Interviewer: What surface does this nanobody cover on its target, a STAS/SEC14 domain-containing protein from unclassified Thermoplasmatales?

The target sequence is MTYELEIKKPSFLVIKIKGKRTVDSIKEVTKQIVEKCEDNKISKVLVDVREFEERIKFSEIFDLASKQLPKIINNKINKVAIVDLKGFDYNKNFFENVARNRSHDVKIFTEYNEAVQWLS

The starting nanobody is QVQLVESGGGLVQPGGSLRLSCAASGSVSSIIMMGWYRQAPGEQRESVASMFDDGSIYYADSVKGRFTISRDNAKNTVALQMNSLKPEDTAVYYCHAYARLRGRYYDYWGQGTQVTVSS

Predicted structure:
Amino acid sequence: MTYELEIKKPSFLVIKIKGKRTVDSIKEVTKQIVEKCEDNKISKVLVDVREFEERIKFSEIFDLASKQLPKIINNKINKVAIVDLKGFDYNKNFFENVARNRSHDVKIFTEYNEAVQWLS
Amino acid sequence: QVQLVESGGGLVQPGGSLRLSCAASGSVSSIIMMGWYRQAPGEQRESVASMFDDGSIYYADSVKGRFTISRDNAKNTVALQMNSLKPEDTAVYYCHAYARLRGRYYDYWGQGTQVTVSS
């Protein structure tokens, strides 16, 4: 898994992620995102997963979204926009709704510019 | 709409066992996650065990190896076998279902059943 980071005005972090998604890689990237957000005093993130592959179980998605990621984030990120080519994918819709219902303002978009507007 | 009915709670000695059952009715084909949460007095409601549409299972760390979630022959019923019960397992246990209806997601809750582990 590889990723690219960029800070965009008016102040959100953009991350583009490539390769295979694992529970451990998602946790590690989340730690890097939190650190970058703290260092730059920003709390909004755009995660571009258009080149990312998901190979994790629903129980793992549930544990990440409801328990593990909120602990890592520790209320330091208050908006997450996820950009994915297949916004109606069952797994991705499940993740968005578990995260939204549990702790965080998370939304999945199929269009990059719509995600940018929602964060603005 | 989904309705959930729990059964099987009660009073048990430490080290004992109980079996909870939850029957779902209504729009049951829309259920994608079903299981149990629990809440002790003054505590937040916490996930205990869940079964998902892809066959995967979640257990809280505090119950792994002691509790087993299963689905009965009727797809609309899940059971929680609770073995080696401890006083800290004392709580109201709520059946929970997460359902997708016409592209939207909903949480459904049962009324709760009391489990008390005490001498």
């Amino acid at each position: 898994m590889t990723y690219e980071l960029e800070i965009k005005k008016p102040s959100f972090l953009v991350i583009k992620i490539k390769g295979k998604r694992t529970v451990d890689s998602i946790k590690e990237v989340t730690k890097q995102i939190v650190e970058k957000c703290e260092d730059n005093k920003i709390s909004k993130v755009l995660v571009d997963v258009r080149e990312f592959e998901e190979r994790i179980k629903f129980s793992e998605i549930f544990d990440l979204a409801s328990k593990q990621l909120p602990k890592i984030i520790n209320n330091k990120i208050n908006k997450v926009a996820i950009v994915d080519l297949k916004g109606f994918d069952y797994n991705k819709n499940f993740f968005e709704n578990v995260a939204r219902n549990r702790s965080h303002d998370v939304k999945i978009f199929t269009e990059y510019n719509e995600a940018v507007q929602w964060l603005s | 709409q989904v309705q959930l009915v729990e059964s099987g709670g009660g009073l048990v000695q430490p080290g004992g066992s109980l079996r909870l059952s939850c029957a779902a009715s209504g729009s049951v084909s829309s259920i994608i996650m079903m299981g149990w949460y629990r809440q002790a007095p003054g505590e937040q409601r916490e996930s205990v065990a869940s079964m998902f549409d892809d066959g995967s299972i979640y257990y809280a760390d505090s119950v792994k190896g002691r509790f087993t979630i299963s689905r009965d022959n009727a797809k609309n019923t899940v059971a929680l076998q609770m073995n080696s019960l401890k006083p800290e397992d004392t709580a109201v246990y709520y059946c929970h279902a997460y359902a997708r209806l016409r592209g939207r997601y909903y949480d459904y809750w049962g009324q709760g059943t009391q489990v008390t582990v005490s001498s």

Designer: It covers a mostly helical patch where the target's aromatic F58, F62, Y90 and F94 lie among polar residues such as S59, D63, N93 and N97, with K57 in an adjoining loop. Numbering runs sequentially along each chain, without an antibody scheme. All structures and binding effects here are computed, and none is measured.

Interviewer: Take D107E, in the binder's CDR3. The aspartate has no steady contact with the target. What does a longer acid do?

Designer: It is predicted to bind worse, and the model cannot place the binder reliably. The contacts don't explain why, and D107 stays.

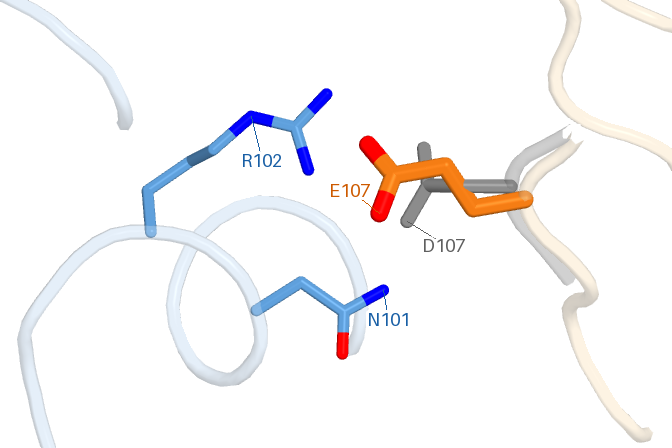
D107E laid onto the earlier pose near target N101 and R102, with the old side chain gray, the new one orange and target residues blue. Here and below, any dashes link polar atoms that lie close in one sampled model; a bond that most other predictions lack is treated as absent in the text.

Interviewer: R100E reverses a charge in CDR3, where the arginine also makes no lasting contact.

Designer: Predicted affinity is about the same. The glutamate finds no partner either, while binder Y105 gains contact with target Y90 and binder Y98 loses target N97. Charge here seems to matter little in this design, and we keep the arginine.

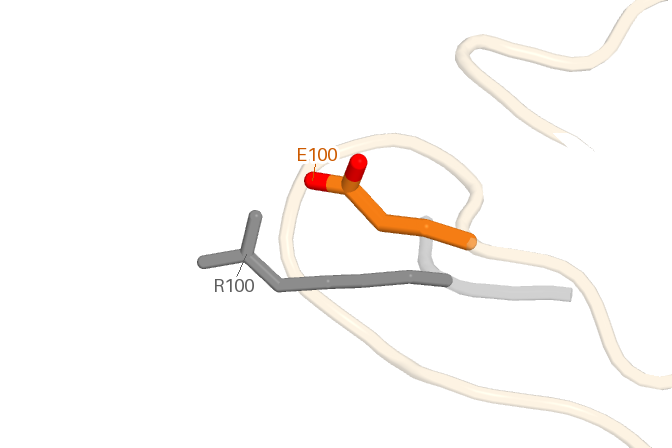
R100E with the old binder laid onto the new pose and no target residue close enough to draw.

Interviewer: What about D54F+S56F+Y58S+Y98W? In CDR2, D54 rests against target F58 and hydrogen-bonds to its backbone. S56 meets target K57 and bonds to the side chain and backbone of S59, and Y58 lies against target F62, D63 and K67. In CDR3, Y98 touches target F94 and N97.

Designer: Predicted affinity falls steeply, and no trustworthy pose emerges. Phenylalanine side chains cannot make those hydrogen bonds, and serine cannot cover what a tyrosine does. Either might hurt, but this design cannot separate the mutations.

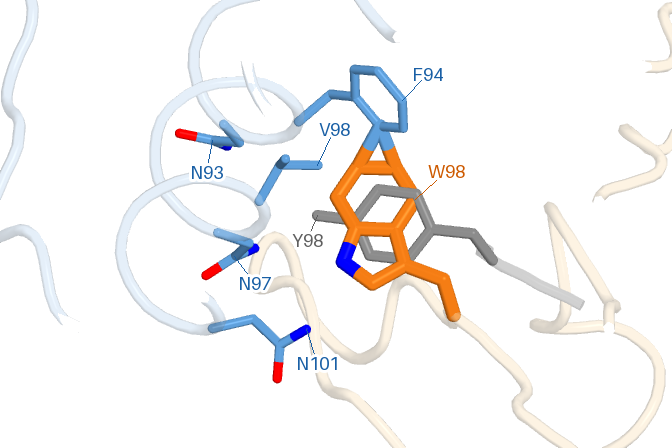
Y98W beside target N93, F94, N97, V98 and N101.

Interviewer: Consider S56Q+I57L+Y58F+Y105S. Binder S56 and Y58 have the partners just described, I57 in CDR2 only grazes target S59, and Y105 in CDR3 touches target N93.

Designer: This is a much poorer predicted binder, with an uncertain placement. Glutamine may be too long for the serine's close hydrogen bonds, but the design also strips a hydroxyl from position 58 and a ring from 105, so the cause is open.

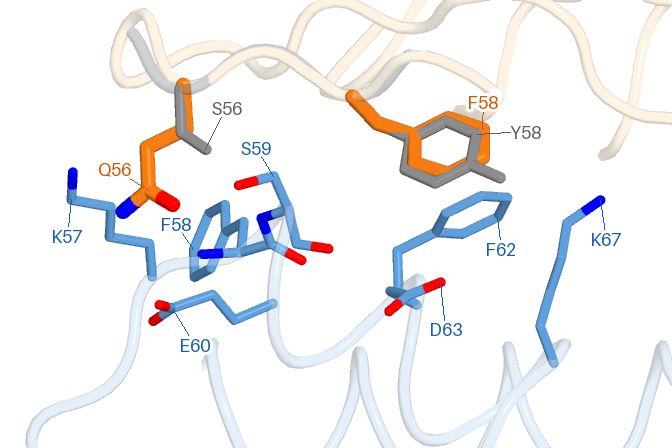
Y58F and S56Q laid onto the earlier pose, with target K57 through E60, F62, D63 and K67.

Interviewer: And Y58R alone, replacing the tyrosine that lies against target F62, D63 and K67?

Designer: It is computed to be strongly unfavorable, and the model settles on no pose. Arginine could in principle pair with D63, but I infer that a broad ring against F62 is worth more. The starting sequence remains the working design.

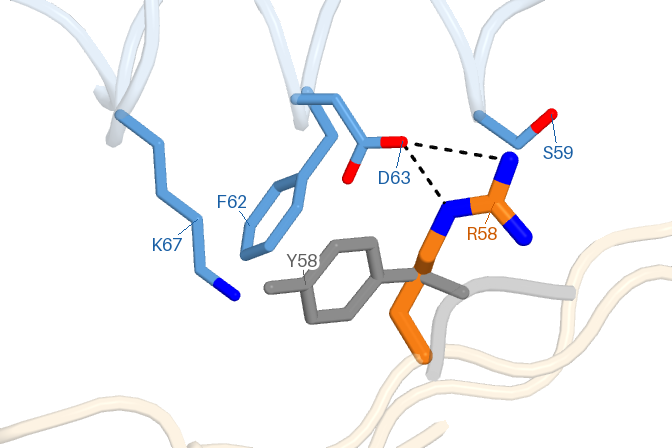
Y58R with target S59, F62, D63 and K67.

Interviewer: D53T changes a CDR2 aspartate that just brushes target F58 and Y90.

Designer: That one is predicted to bind better. Threonine touches the same rings just as lightly, so no new contact accounts for it. Plausibly an uncharged residue is easier to tuck beside aromatic rings, since a carboxylate is costly to pull out of water. D53T enters the working design.

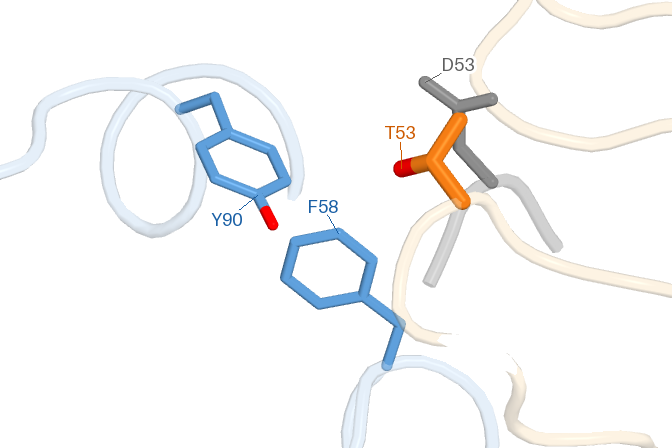
D53T beside target F58 and Y90.

Interviewer: On that background, binder Y58 contacts target F62 and D63. How does Y58V fare?

Designer: Predicted affinity drops sharply, leaving no dependable pose. Valine is hydrophobic but short. Since neither it nor the long arginine substitutes, the tyrosine's flat shape probably matters. Y58 is retained.

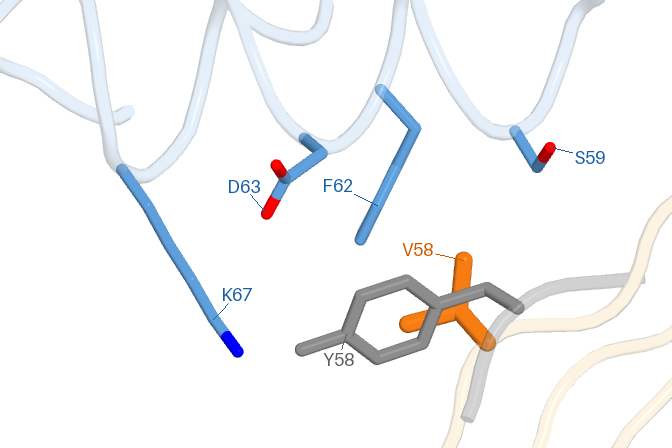
Y58V with target S59, F62, D63 and K67.

Interviewer: D54G removes the side chain that sits against target F58 and hydrogen-bonds to its backbone.

Designer: The design is predicted to bind far worse, and its position on the target becomes uncertain. Target F58 lies near the start of a helix, where exposed backbone NH groups often welcome an aspartate. Glycine probably forfeits that anchor and may loosen the loop too, so D54 stays.

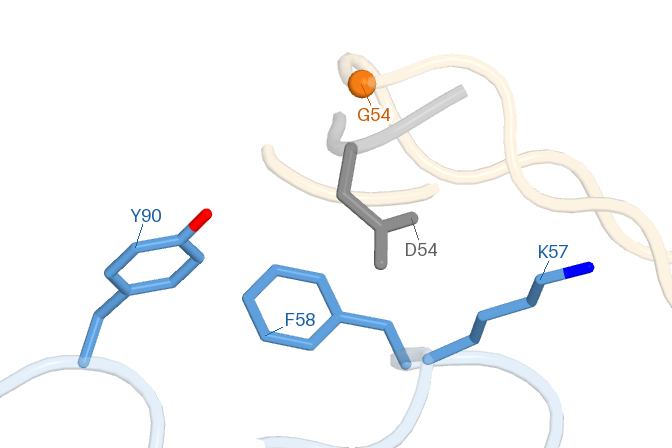
D54G laid onto the earlier pose, with target K57, F58 and Y90.

Interviewer: Now S56Y+Y58F+R100L+Y105P. Binder S56 still meets target K57 and bonds to S59, and Y58 covers target F62 and D63. R100 skims target N93, while Y105 lies against target N93, F94 and N97.

Designer: The combination is computed to be highly unfavorable, with no reliable complex. A ring at 56 could crowd the target, and proline at 105 removes an aromatic surface while constraining CDR3. We can't single out either, or say what Y58F would do alone.

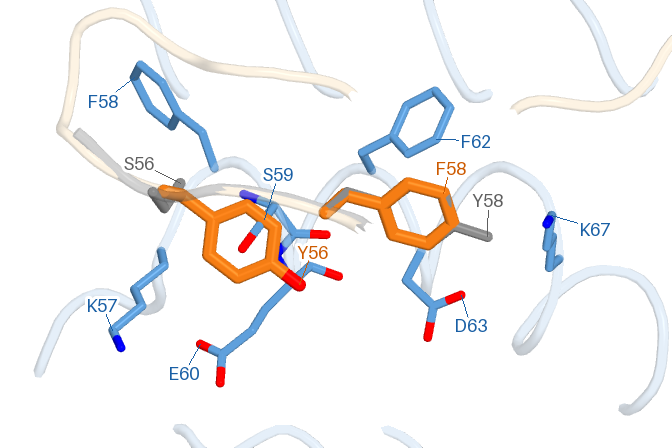
Y58F and S56Y laid onto the earlier pose, with target K57 through E60, F62, D63 and K67.

Interviewer: What if S56G is the only mutation, removing the hydroxyl from the residue that meets target K57 and bonds to S59?

Designer: Predicted affinity is essentially unchanged, though the pose shifts. Glycine only grazes S59, but binder D54 now touches target K57 and bonds to the S59 backbone, and binder I32 in CDR1 reaches target F58. Meanwhile D54 stops resting against F58, and binder Y105 loses target N97. The aspartate appears to cover for the missing serine. The working design keeps S56.

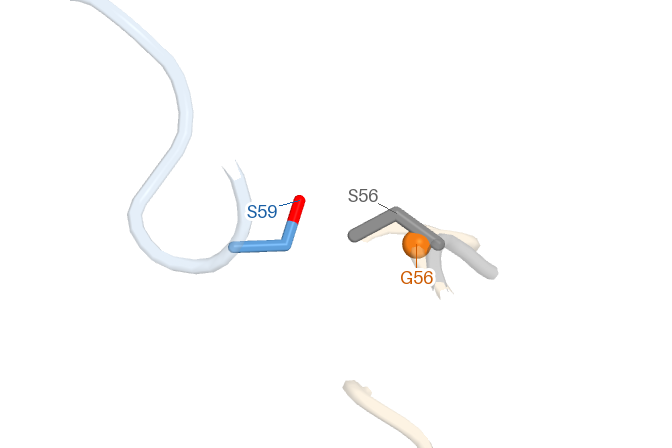
S56G near target S59, with the old binder laid onto the new pose.

Interviewer: S30D+I57S+Y98F+Y105W spans all the CDRs. Binder S30 in CDR1 has no steady partner, and I57 brushes target S59. Y98 touches target F94, and Y105 touches target N93, F94 and N97.

Designer: Together they make a better predicted binder. D30 lies against target Y90 and hydrogen-bonds to it, while S57 still just brushes S59. F98 contacts target F94 and N97, and W105 contacts Y90 and N93. Binder I32 and T53 also settle against target F58. Fuller coverage of the aromatic patch, especially Y90, is a reasonable explanation, though no single mutation can take the credit. The whole set is carried forward.

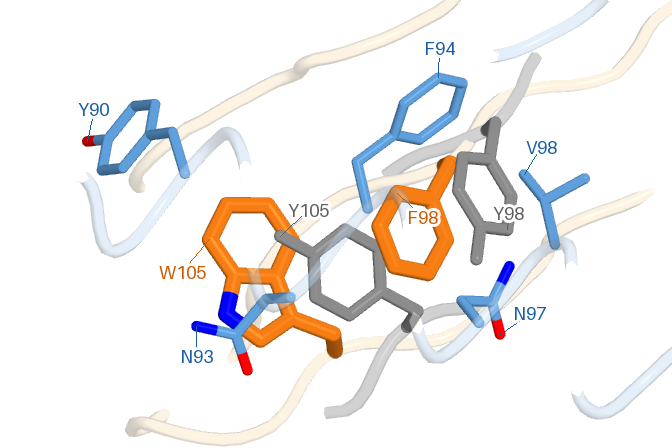
Y105W and Y98F with target Y90, N93, F94, N97 and V98.

Interviewer: In this working design, binder R100 makes only glancing contact with target Y90. What happens with R100H?

Designer: Predicted affinity falls a long way. Histidine grazes target Y90 and N93, and binder W105 gains target F94 and N97. But binder D30 loses its contact and hydrogen bond with Y90, and T53 comes away from target F58. Glutamate was tolerated in the starting design, so positive charge is an unlikely explanation. Perhaps the histidine ring disturbs the newer arrangement around Y90. We stay with R100.

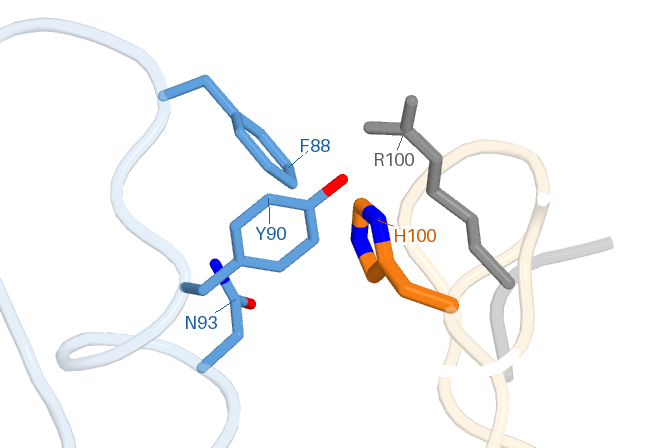
R100H with target F88, Y90 and N93.

Interviewer: T53I replaces the binder threonine that now rests against target F58.

Designer: Predicted affinity rises. Isoleucine contacts both F58 and Y90 on the target, and binder F98 additionally reaches target N93. From aspartate through threonine to isoleucine, each step is more hydrophobic and each is computed to be favorable, which suggests that the space between those rings suits a nonpolar side chain. I53 joins the working design.

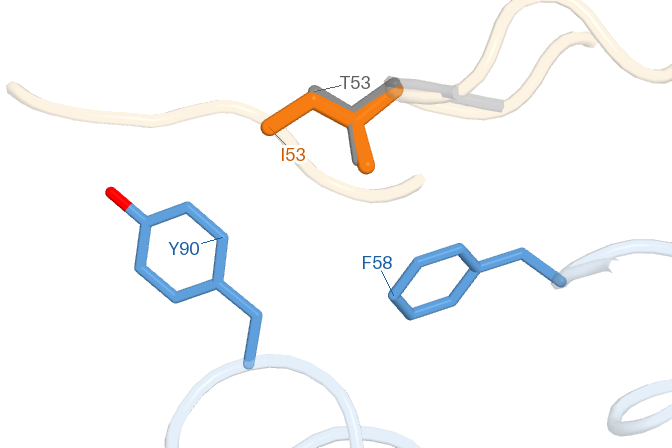
T53I beside target F58 and Y90.

Interviewer: How about S56L, putting leucine where the serine meets target K57 and hydrogen-bonds to S59?

Designer: It is predicted to bind much worse, and the model finds no convincing placement. Glycine also lacks the hydroxyl yet was tolerated, albeit in an earlier design, so bulk is the likelier problem. That would fit the combinations with larger residues at 56, too. The serine remains.

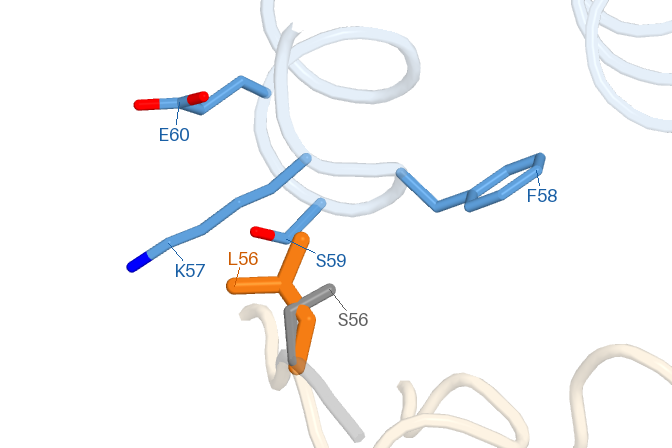
S56L laid onto the earlier pose, with target K57, F58, S59 and E60.

Interviewer: Take I32V+F52L+S56P+S57P. Binder I32 contacts target F58, Y90 and F94, and F52 in CDR2 contacts target F58, S59, F62 and F94. S56 has its K57 contact and S59 bonds, and S57 skims S59.

Designer: This design is a far poorer predicted binder, lacking any well-defined pose. Smaller side chains at 32 and 52 may leave gaps in the hydrophobic center, and adjacent prolines may distort CDR2. Those effects can't be disentangled, and none of the mutations is kept.

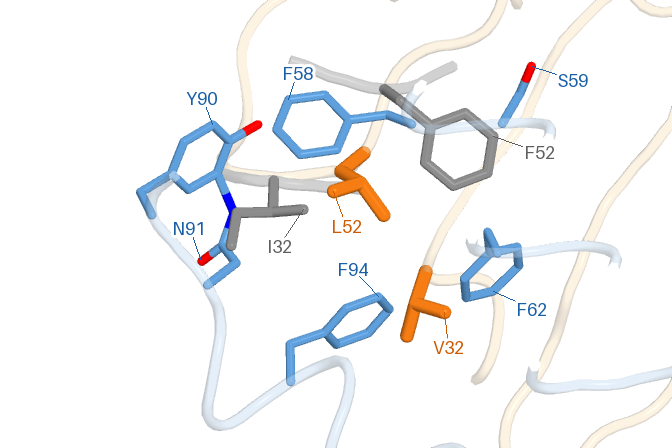
F52L and I32V with target F58, S59, F62, Y90, N91 and F94.

Interviewer: And D54S+S56T+F98S+R100Y? Binder D54 rests against target F58 and bonds to its backbone, and S56 meets target K57 and bonds to S59. F98 covers target N93, F94 and N97, while R100 brushes target Y90.

Designer: Predicted affinity falls heavily, and the placement is again unreliable. Positions 54, 56 and 100 have each been sensitive to a single mutation, and serine at 98 removes a ring from the interface, so several causes are plausible. The working design is unchanged.

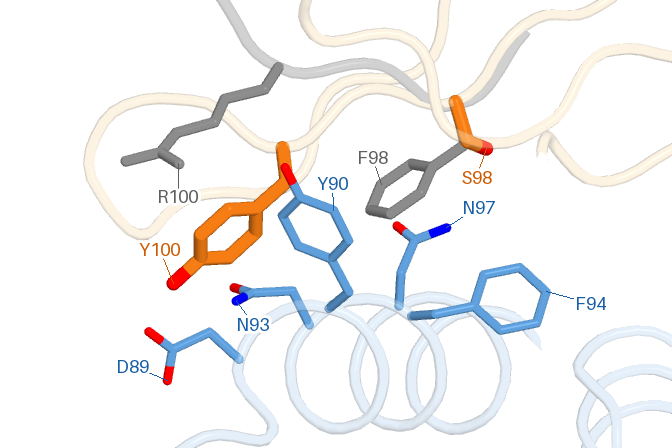
F98S and R100Y laid onto the earlier pose, with target D89, Y90, N93, F94 and N97.

Interviewer: Which design comes out best overall?

Designer: The one carrying S30D+D53I+I57S+Y98F+Y105W relative to the start. It is predicted to bind far better than the starting nanobody, with a confidently modelled interface.

Its sequence is QVQLVESGGGLVQPGGSLRLSCAASGSVSDIIMMGWYRQAPGEQRESVASMFIDGSSYYADSVKGRFTISRDNAKNTVALQMNSLKPEDTAVYYCHAFARLRGRWYDYWGQGTQVTVSS

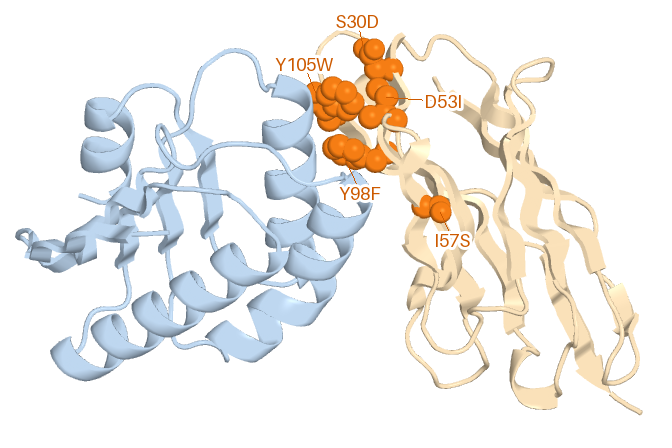
The final complex, with the target pale blue, the binder pale orange and side chains that differ from the start as orange spheres.

Interviewer: So what does this target want from a binder?

Designer: The predictions favor hydrophobic coverage of target F58, F62, Y90 and F94. Binder I32, M33, F52 and I53 supply it, with framework S47 also touching F62, and position 53 does best uncharged and nonpolar. Aromatic side chains extend the surface: binder Y58 over target F62 and D63, and F98 and W105 around target Y90, N93, F94 and N97, though those last two were only favorable as part of a set.

At the rim, the predictions favor an aspartate at binder 54 for the target F58 backbone and a very small residue at 56 beside target S59. Binder D30 and D107 add modelled hydrogen bonds to target Y90 and N97. They argue against bulk at 56, removing the side chain at 54, giving up the ring at 58, histidine at 100 and glutamate at 107. Those last two show that even a residue with little contact may not be free to change.